Scientist: What surface does this nanobody cover?

Colleague: A patch of loops and helices on guanylate kinase from an Omnitrophica bacterium, where hydrophobic side chains lie among charged ones and exposed backbone. The structures and binding changes we discuss are model predictions, not observations.

Scientist: Here is the target: MGVSSSNIIASRKKGRVFVISAPSGCGKTTLTNSISSSLGIVRSISFTTRPARPGEVDGKDYYFVSKEDFKKLIRKKGMLEWACVFGNYYGTPGGFVERQIKKGKDVLLVIDVQGAMQIKKSGYDAALIFLLPPSLSALRERLGKRNQDSKGDIINRMKKSKDEMSYVRKYDYVVVNDKMDKALCQIESIITAERCRVR

And the starting nanobody: QVQLQESGGGVVGPGGSLRLACAFSGRTSDIYKMAWFRQTPGEERDFVAAIYRTDGSTSYGDFVEGRFTITRDNAKNTVNLQMNFLKPEDTADYYCAAYSIDDSGLVSFYWGQGTQVTVSS

Structure prediction before any mutation:
């Protein structure tokens, strides 16, 4: 074994990474924005190459960058993970995450399955949480309600969501987002329990 | 590490035009985007326009309504805001901003000191 008491104490001073992934339309944004600030978990702001939507704030919702600048960051190893989703790139700034963890702060990444698998494959010390809708019919209803997308767009999003849900068994935890209060309680319980885990 | 200097502010009548300029210096190699914001007393800063340094793509705040044009000159390390058809509600302090990313992906924002634009009735 070789693990001493002082090694256990030292490892508990470092922060941890928490990853949340969810299919589109599962209510991920509302749920993750509701996580209690009293937990002291810090959300990493992602880079994206898509244009900002009305109401989104650069530096709060995303760091909006060009595709060229995004690819430069990949080459310079500035990204902890990245993915292409519907033709747009998303990625996590590695420097921010490393600094927070060294300070003893836990960091929340809200990222695509592609990025979560990169973190898992790298052996990074992270807890991976997958959000599920209560049913496929609930997911379809939520996707249809969000905007005035065509039937073809809804079908494509449903296909993407089903593909994403096929990765559930690669995650550490599953939370079904039916009742927001219950799902939120489960996420916060996972974070609390993981802080107690022997590492 | 990045310094910004605005110029071109002044007083103009309704319907008039002004051209703001911003020069940036220091560690400019990490700058990926330049922008203009404006602020009236007691209000938060409003986004006016942005331009990406590398590909020149632009974005504008809704209130601009096609009246302003942001441009850049990468060789001179400048960004400009051409303001046409000015209205009294455009009266504000205008700030230049620069966004930088270092090799680790850490983002920093840099602000100029501002230049006053007054559209008199």

Numbering runs sequentially along each chain, without an antibody scheme. The first design is Y52R+D55N, in CDR2. Y52 packs on target F64, V65 and S66 and hydrogen-bonds to the F64 backbone, while D55 grazes target S66 and E68. What happens?

Colleague: A large predicted loss, with no reliable pose. Removing the ring's packing may matter, but the two swaps can't be separated.

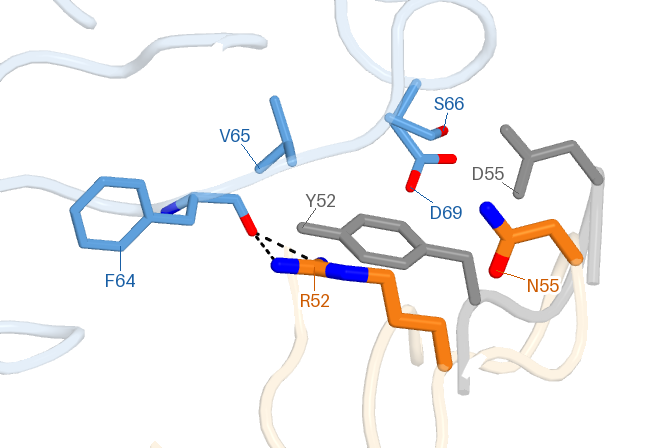
Y52R+D55N near target F64, V65, S66 and D69, with old side chains gray, new ones orange and target residues blue. In every panel, a dashed line is a polar contact in that particular model; only those that persist from model to model count as bonds in the text.

Scientist: And Y99E+F109L, in CDR3? Binder Y99 rests on target D58, and F109 on target G59 and Y63.

Colleague: The modelled interaction gets weaker, and the pose is uncertain. Glutamate may be repelled by target D58.

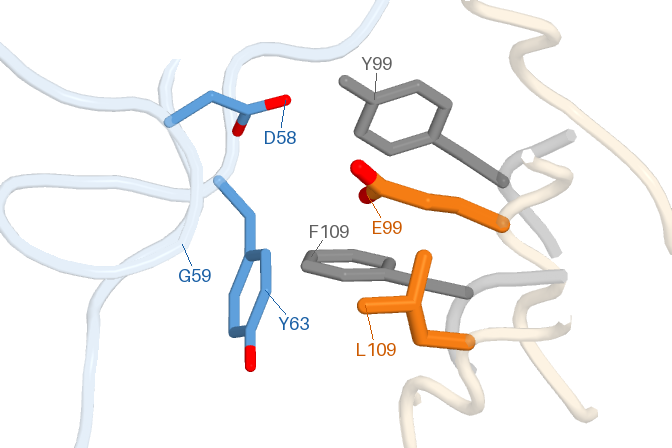
Y99E+F109L beside target D58, G59 and Y63.

Scientist: Y32F+Y99F removes two hydroxyls. Y32, in CDR1, lies against target V65, and Y99 against target D58.

Colleague: That is predicted to weaken binding. Without a dependable pose I can only suspect that at least one hydroxyl is useful.

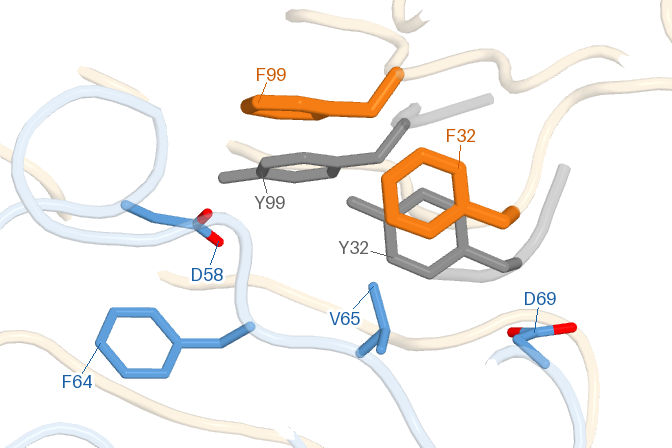
Y32F+Y99F with target D58, F64, V65 and D69.

Scientist: What about K33R+G105T? K33 forms a salt bridge with target D58 and a hydrogen bond to the F64 backbone. G105 just brushes target F47, L73, G78 and P93.

Colleague: It is predicted to bind far more weakly, with no settled pose. Arginine keeps the charge but may not fit, or branched threonine may crowd the space around glycine.

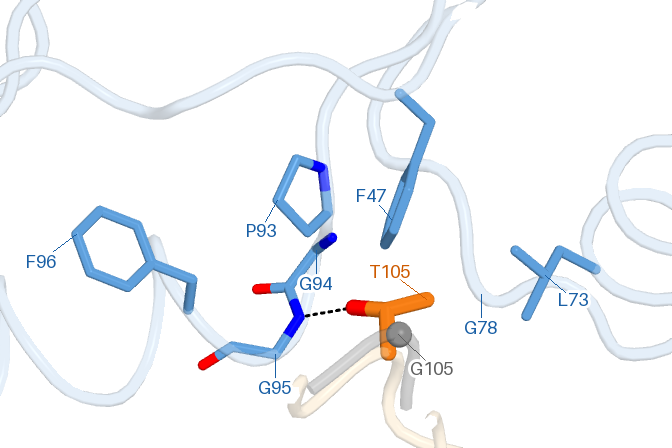
G105T among target F47, L73, G78 and P93.

Scientist: Y52R+G105A alters the tyrosine lying along target F64 to S66, and that same lightly touching glycine.

Colleague: A predicted gain, making this the running best. A105 nestles against target F47, L73, G78, M79 and P93, and binder L106 picks up target G95. R52 makes only glancing contact, while K33 loses its backbone hydrogen bond and F109 its packing on target Y63. I infer that the methyl fills a small hydrophobic hollow, though neither swap is isolated. Evidently Y52R can be tolerated.

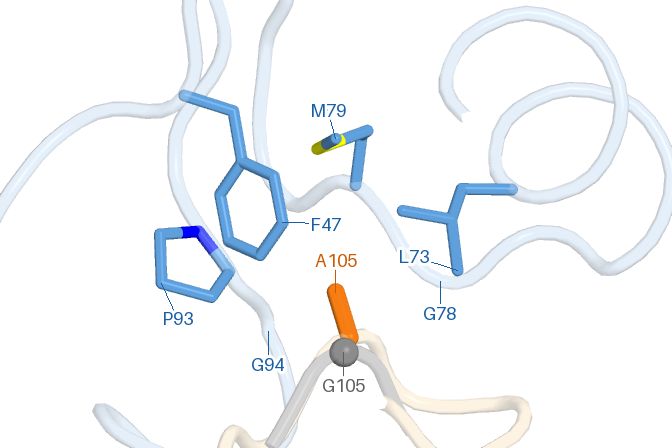
G105A with target F47, L73, G78, M79 and P93.

Scientist: From there, T54R+A105Q? T54 hydrogen-bonds to target D69, and A105 sits in that hollow.

Colleague: The modelled interaction gets much weaker, and no pose is trustworthy. Glutamine is probably too long and polar for the hollow, although losing the threonine could also hurt.

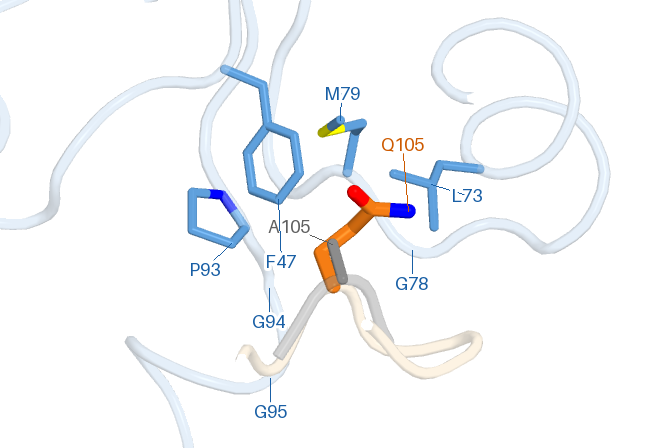
A105Q laid onto the earlier design's pose, near target F47, L73, M79 and P93.

Scientist: Next is D102I+L106F. D102 hardly reaches target L73, and L106 lies on target G95, F96 and R99.

Colleague: A large predicted loss, again without a clear pose. Both swaps add hydrophobic bulk, but nothing shows which is responsible.

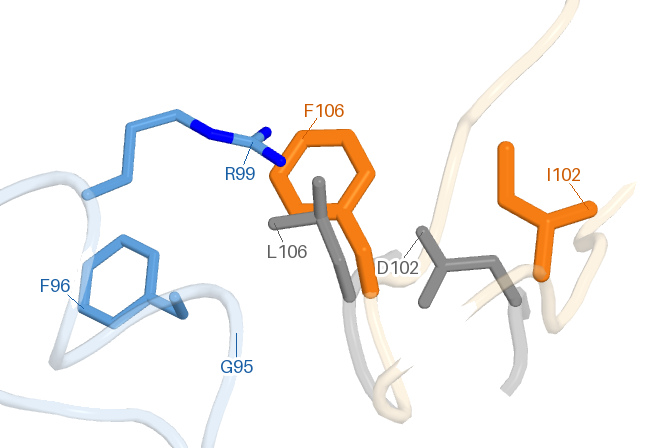
D102I+L106F near target G95, F96 and R99.

Scientist: How about Y99R+S104T? Binder Y99 now has no lasting contact, and the S104 backbone hydrogen-bonds to the backbone of target G94 and G95.

Colleague: This is predicted to strengthen binding and becomes the running best. Binder R99 forms a salt bridge with target D58, and T104 keeps the backbone bonds, though A105 loses target G78. A second positive charge at D58 is the likeliest reason, and it fits the earlier loss with glutamate.

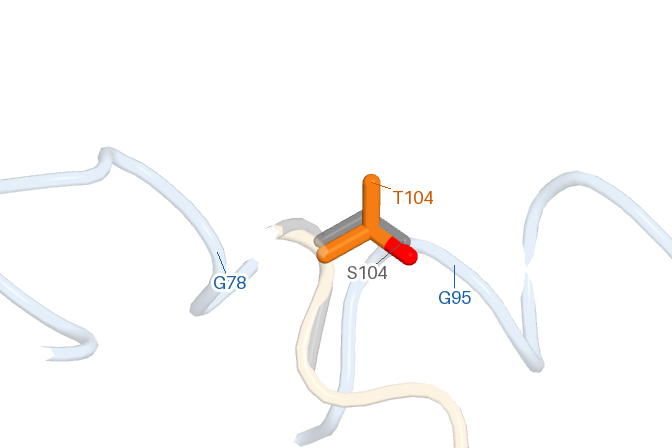
S104T beside target G78 and G95.

Scientist: Then T54S+R99Y. T54 packs against and hydrogen-bonds to target D69, and binder R99 pairs with target D58.

Colleague: The design is predicted to bind more weakly. The salt bridge goes, S54 only skims target S66 and D69, and binder Y32 also lets go of D69. A105 regains target G78, but two acidic sites lose partners, which probably outweighs that.

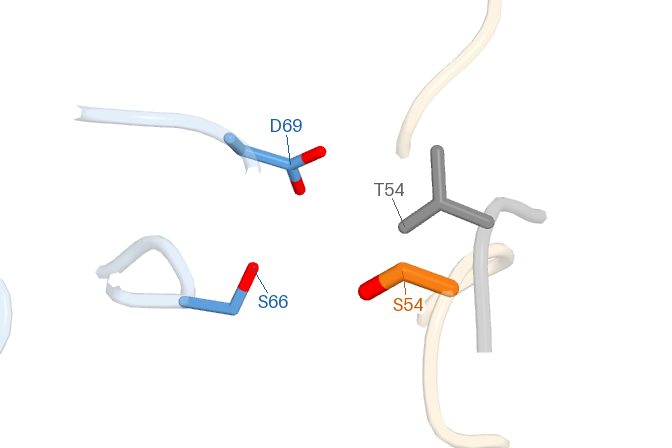
T54S near target S66 and D69.

Scientist: And Y32N+V107R? Y32 packs on target V65 and D69, hydrogen-bonding to D69 and the S66 backbone. V107 sits on target F47 and Y63.

Colleague: Predicted binding weakens sharply, and the model finds no convincing pose. Asparagine probably lacks tyrosine's reach, and arginine brings a long charged chain to a site where valine fits against two rings.

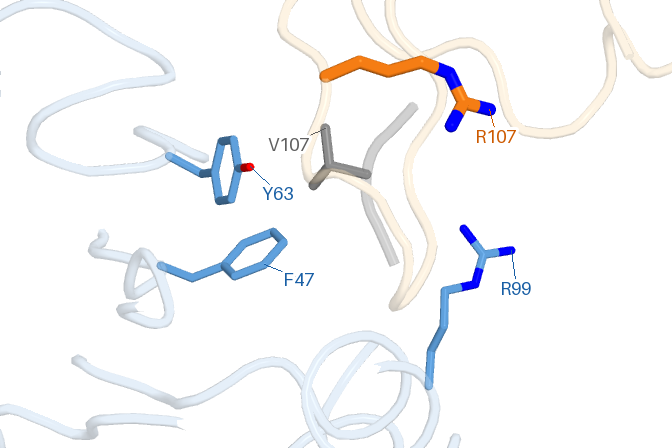
V107R laid onto the earlier design's pose, with target F47, Y63 and R99.

Scientist: What of L106Y+F109E? L106 touches target G95 and F96, and F109 touches target Y63.

Colleague: The modelled interaction gets stronger, so both swaps join the running best. Y106 covers target G95, F96 and R99, and binder D102 gains a salt bridge with that arginine. E109 has no stable contact. The broader ring may help, which suggests aromatic size alone doesn't explain the loss with D102I+L106F.

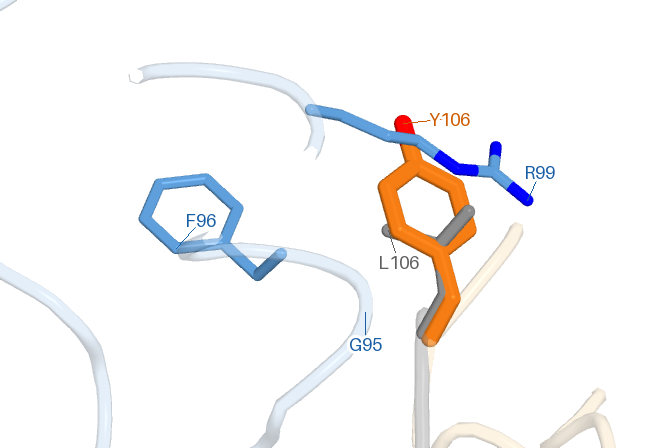
L106Y against target G95, F96 and R99.

Scientist: R52A+Y106L comes next. R52 grazes target F64, V65, S66 and D69, while Y106 spans target G95, F96 and R99.

Colleague: That is a predicted loss. A52 makes no lasting contact, L106 misses target G95, and D102's salt bridge disappears, although K33 recovers its bond to the target F64 backbone. This fits a preference for tyrosine at 106, but R52A may contribute.

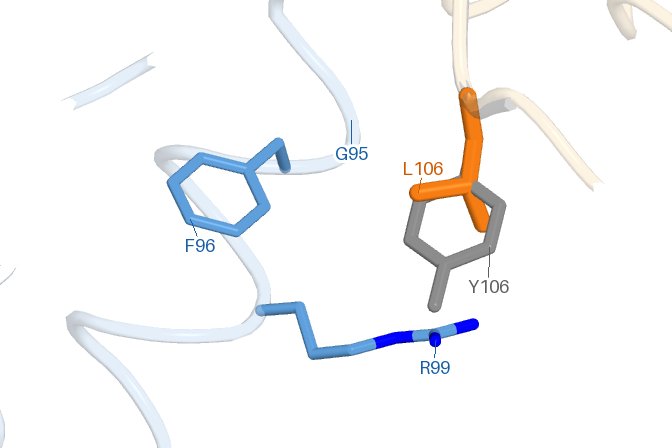
Y106L against target G95, F96 and R99.

Scientist: In M34V+R53W, neither original residue has a steady contact with the target. How does it fare?

Colleague: It is predicted to bind more tightly, and is now the running best. Neither new residue makes steady contact either, so the contacts don't explain it. An effect on the shape of CDR1 or CDR2 is only a guess.

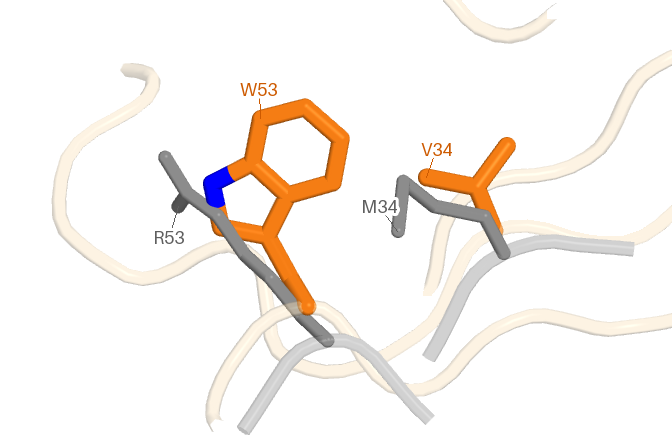
M34V+R53W, with no target residue close enough to draw.

Scientist: And Y32F+Y106D? Y32 hydrogen-bonds to target D69 and the S66 backbone. Y106 packs on target G95, F96 and R99, and now hydrogen-bonds to that arginine too.

Colleague: Binding is predicted to weaken. F32 still packs on target V65 and D69 but loses both hydrogen bonds. D106 keeps target G95 and F96 and forms a salt bridge with target R99. That charge pair apparently can't make up for the missing hydroxyl at 32, the missing ring at 106, or both.

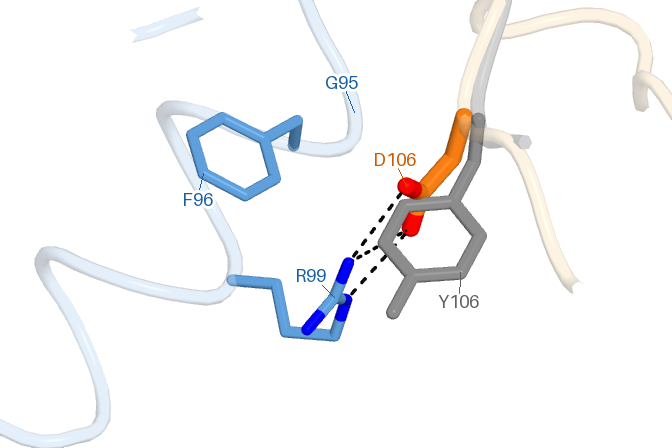
Y106D beside target G95, F96 and R99.

Scientist: What about T54V+D102T? T54 packs on and hydrogen-bonds to target D69, and D102 brushes target L73.

Colleague: The predicted loss is large. V54 drops out of contact, and Y32 loses its bond to the target S66 backbone, even though R52 gains a hydrogen bond to S66 and a salt bridge with D69. T102 still only brushes target L73. Valine has threonine's shape without its hydroxyl, so I suspect that group matters, though D102T also removes a charge.

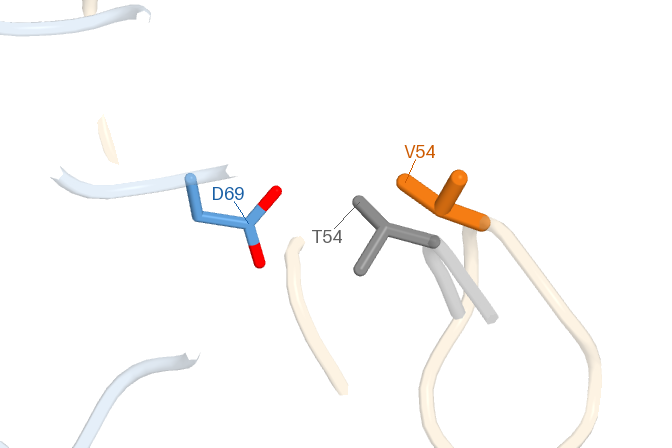
T54V beside target D69.

Scientist: R52I+D102Q changes two light contacts, R52 with target V65, S66 and D69, and D102 with target L73.

Colleague: The modelled interaction weakens. I52 makes no steady contact, and Q102 grazes target L73 and R99. A105 picks up target G78, but T54 stops packing on target D69 and T104 loses its bond to target G94. The old charges may help position the loops, since each lies near an opposite charge on the target.

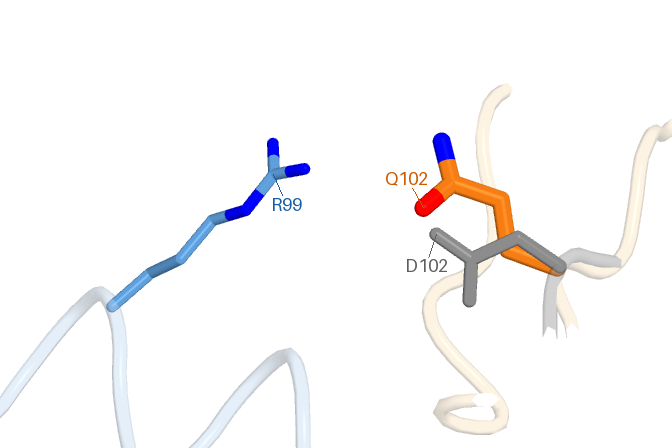
D102Q near target R99.

Scientist: And Y32R+V107Y? Y32 sits on target V65 and bonds to S66 and D69, while V107 packs on target F47 and Y63.

Colleague: It is predicted to bind much more weakly. R32 forms a salt bridge with target D69 but comes close to the positive target K72. Y107 keeps valine's partners, yet T54 loses target D69 and binder R99 stops packing on target Y63. Repulsion at 32 and extra bulk at 107 could each disturb their neighbors.

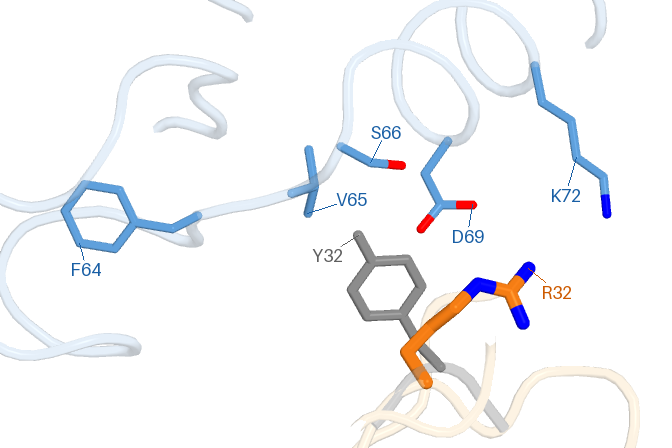
Y32R among target F64, V65, S66, D69 and K72.

Scientist: What happens with D103L+A105V? D103 packs against target K76 and forms a salt bridge with it. A105 touches target F47, L73 and P93.

Colleague: A large predicted loss, with no credible pose. Leucine can't pair with the lysine's charge, and valine may overfill the hollow. Threonine, glutamine and valine at 105 all accompany large losses, though always alongside another swap.

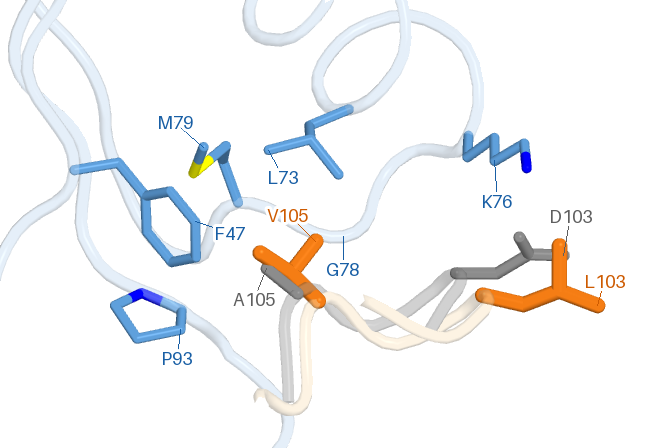
D103L+A105V near target F47, L73, K76 and P93.

Scientist: Which design is best overall?

Colleague: The one carrying M34V+Y52R+R53W+Y99R+S104T+G105A+L106Y+F109E. It has a confidently modelled interface and is predicted to bind far more tightly than the start.

Its sequence is: QVQLQESGGGVVGPGGSLRLACAFSGRTSDIYKVAWFRQTPGEERDFVAAIRWTDGSTSYGDFVEGRFTITRDNAKNTVNLQMNFLKPEDTADYYCAARSIDDTAYVSEYWGQGTQVTVSS

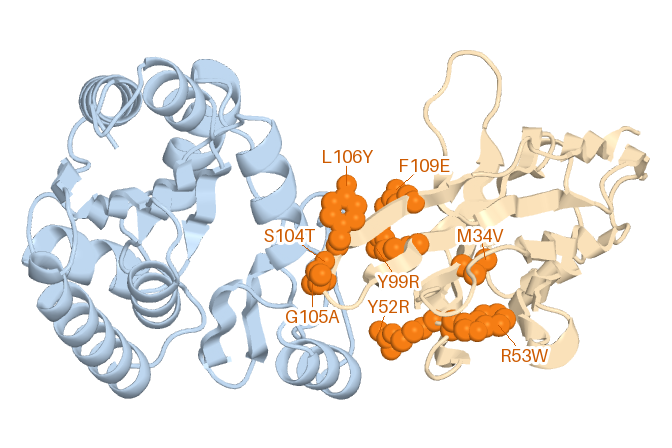
The whole final complex, with the target pale blue, the binder pale orange and side chains that differ from the start as orange spheres.

Scientist: So what does this target want from a binder?

Colleague: The predictions favor a closely fitted CDR3 with polar anchors around it, though paired swaps make each preference an inference. Binder I101, A105 and V107 surround target F47, with I101 and A105 also on target L73 and V107 on target Y63. These positions suit aliphatic side chains, with room at 105 apparently for just a methyl. The backbone of binder 104 bonds to target G94 and G95, and tyrosine at 106 covers target G95, F96 and R99.

Around that core, they favor positive binder K33 and R99 at target D58, and negative binder D103 at target K76. Target D69 is best served by the hydrogen bonds of binder Y32 and T54, with Y32 also reaching the target S66 backbone. Binder R52 and D102 seem worth keeping despite their light contacts.

Avoid enlarging 105 or 107, stripping the hydroxyls from 32 or 54, and placing an acid beside target D58. Nor does a new salt bridge guarantee a predicted gain, since designs that add one while giving up hydrogen bonds and packing fare worse.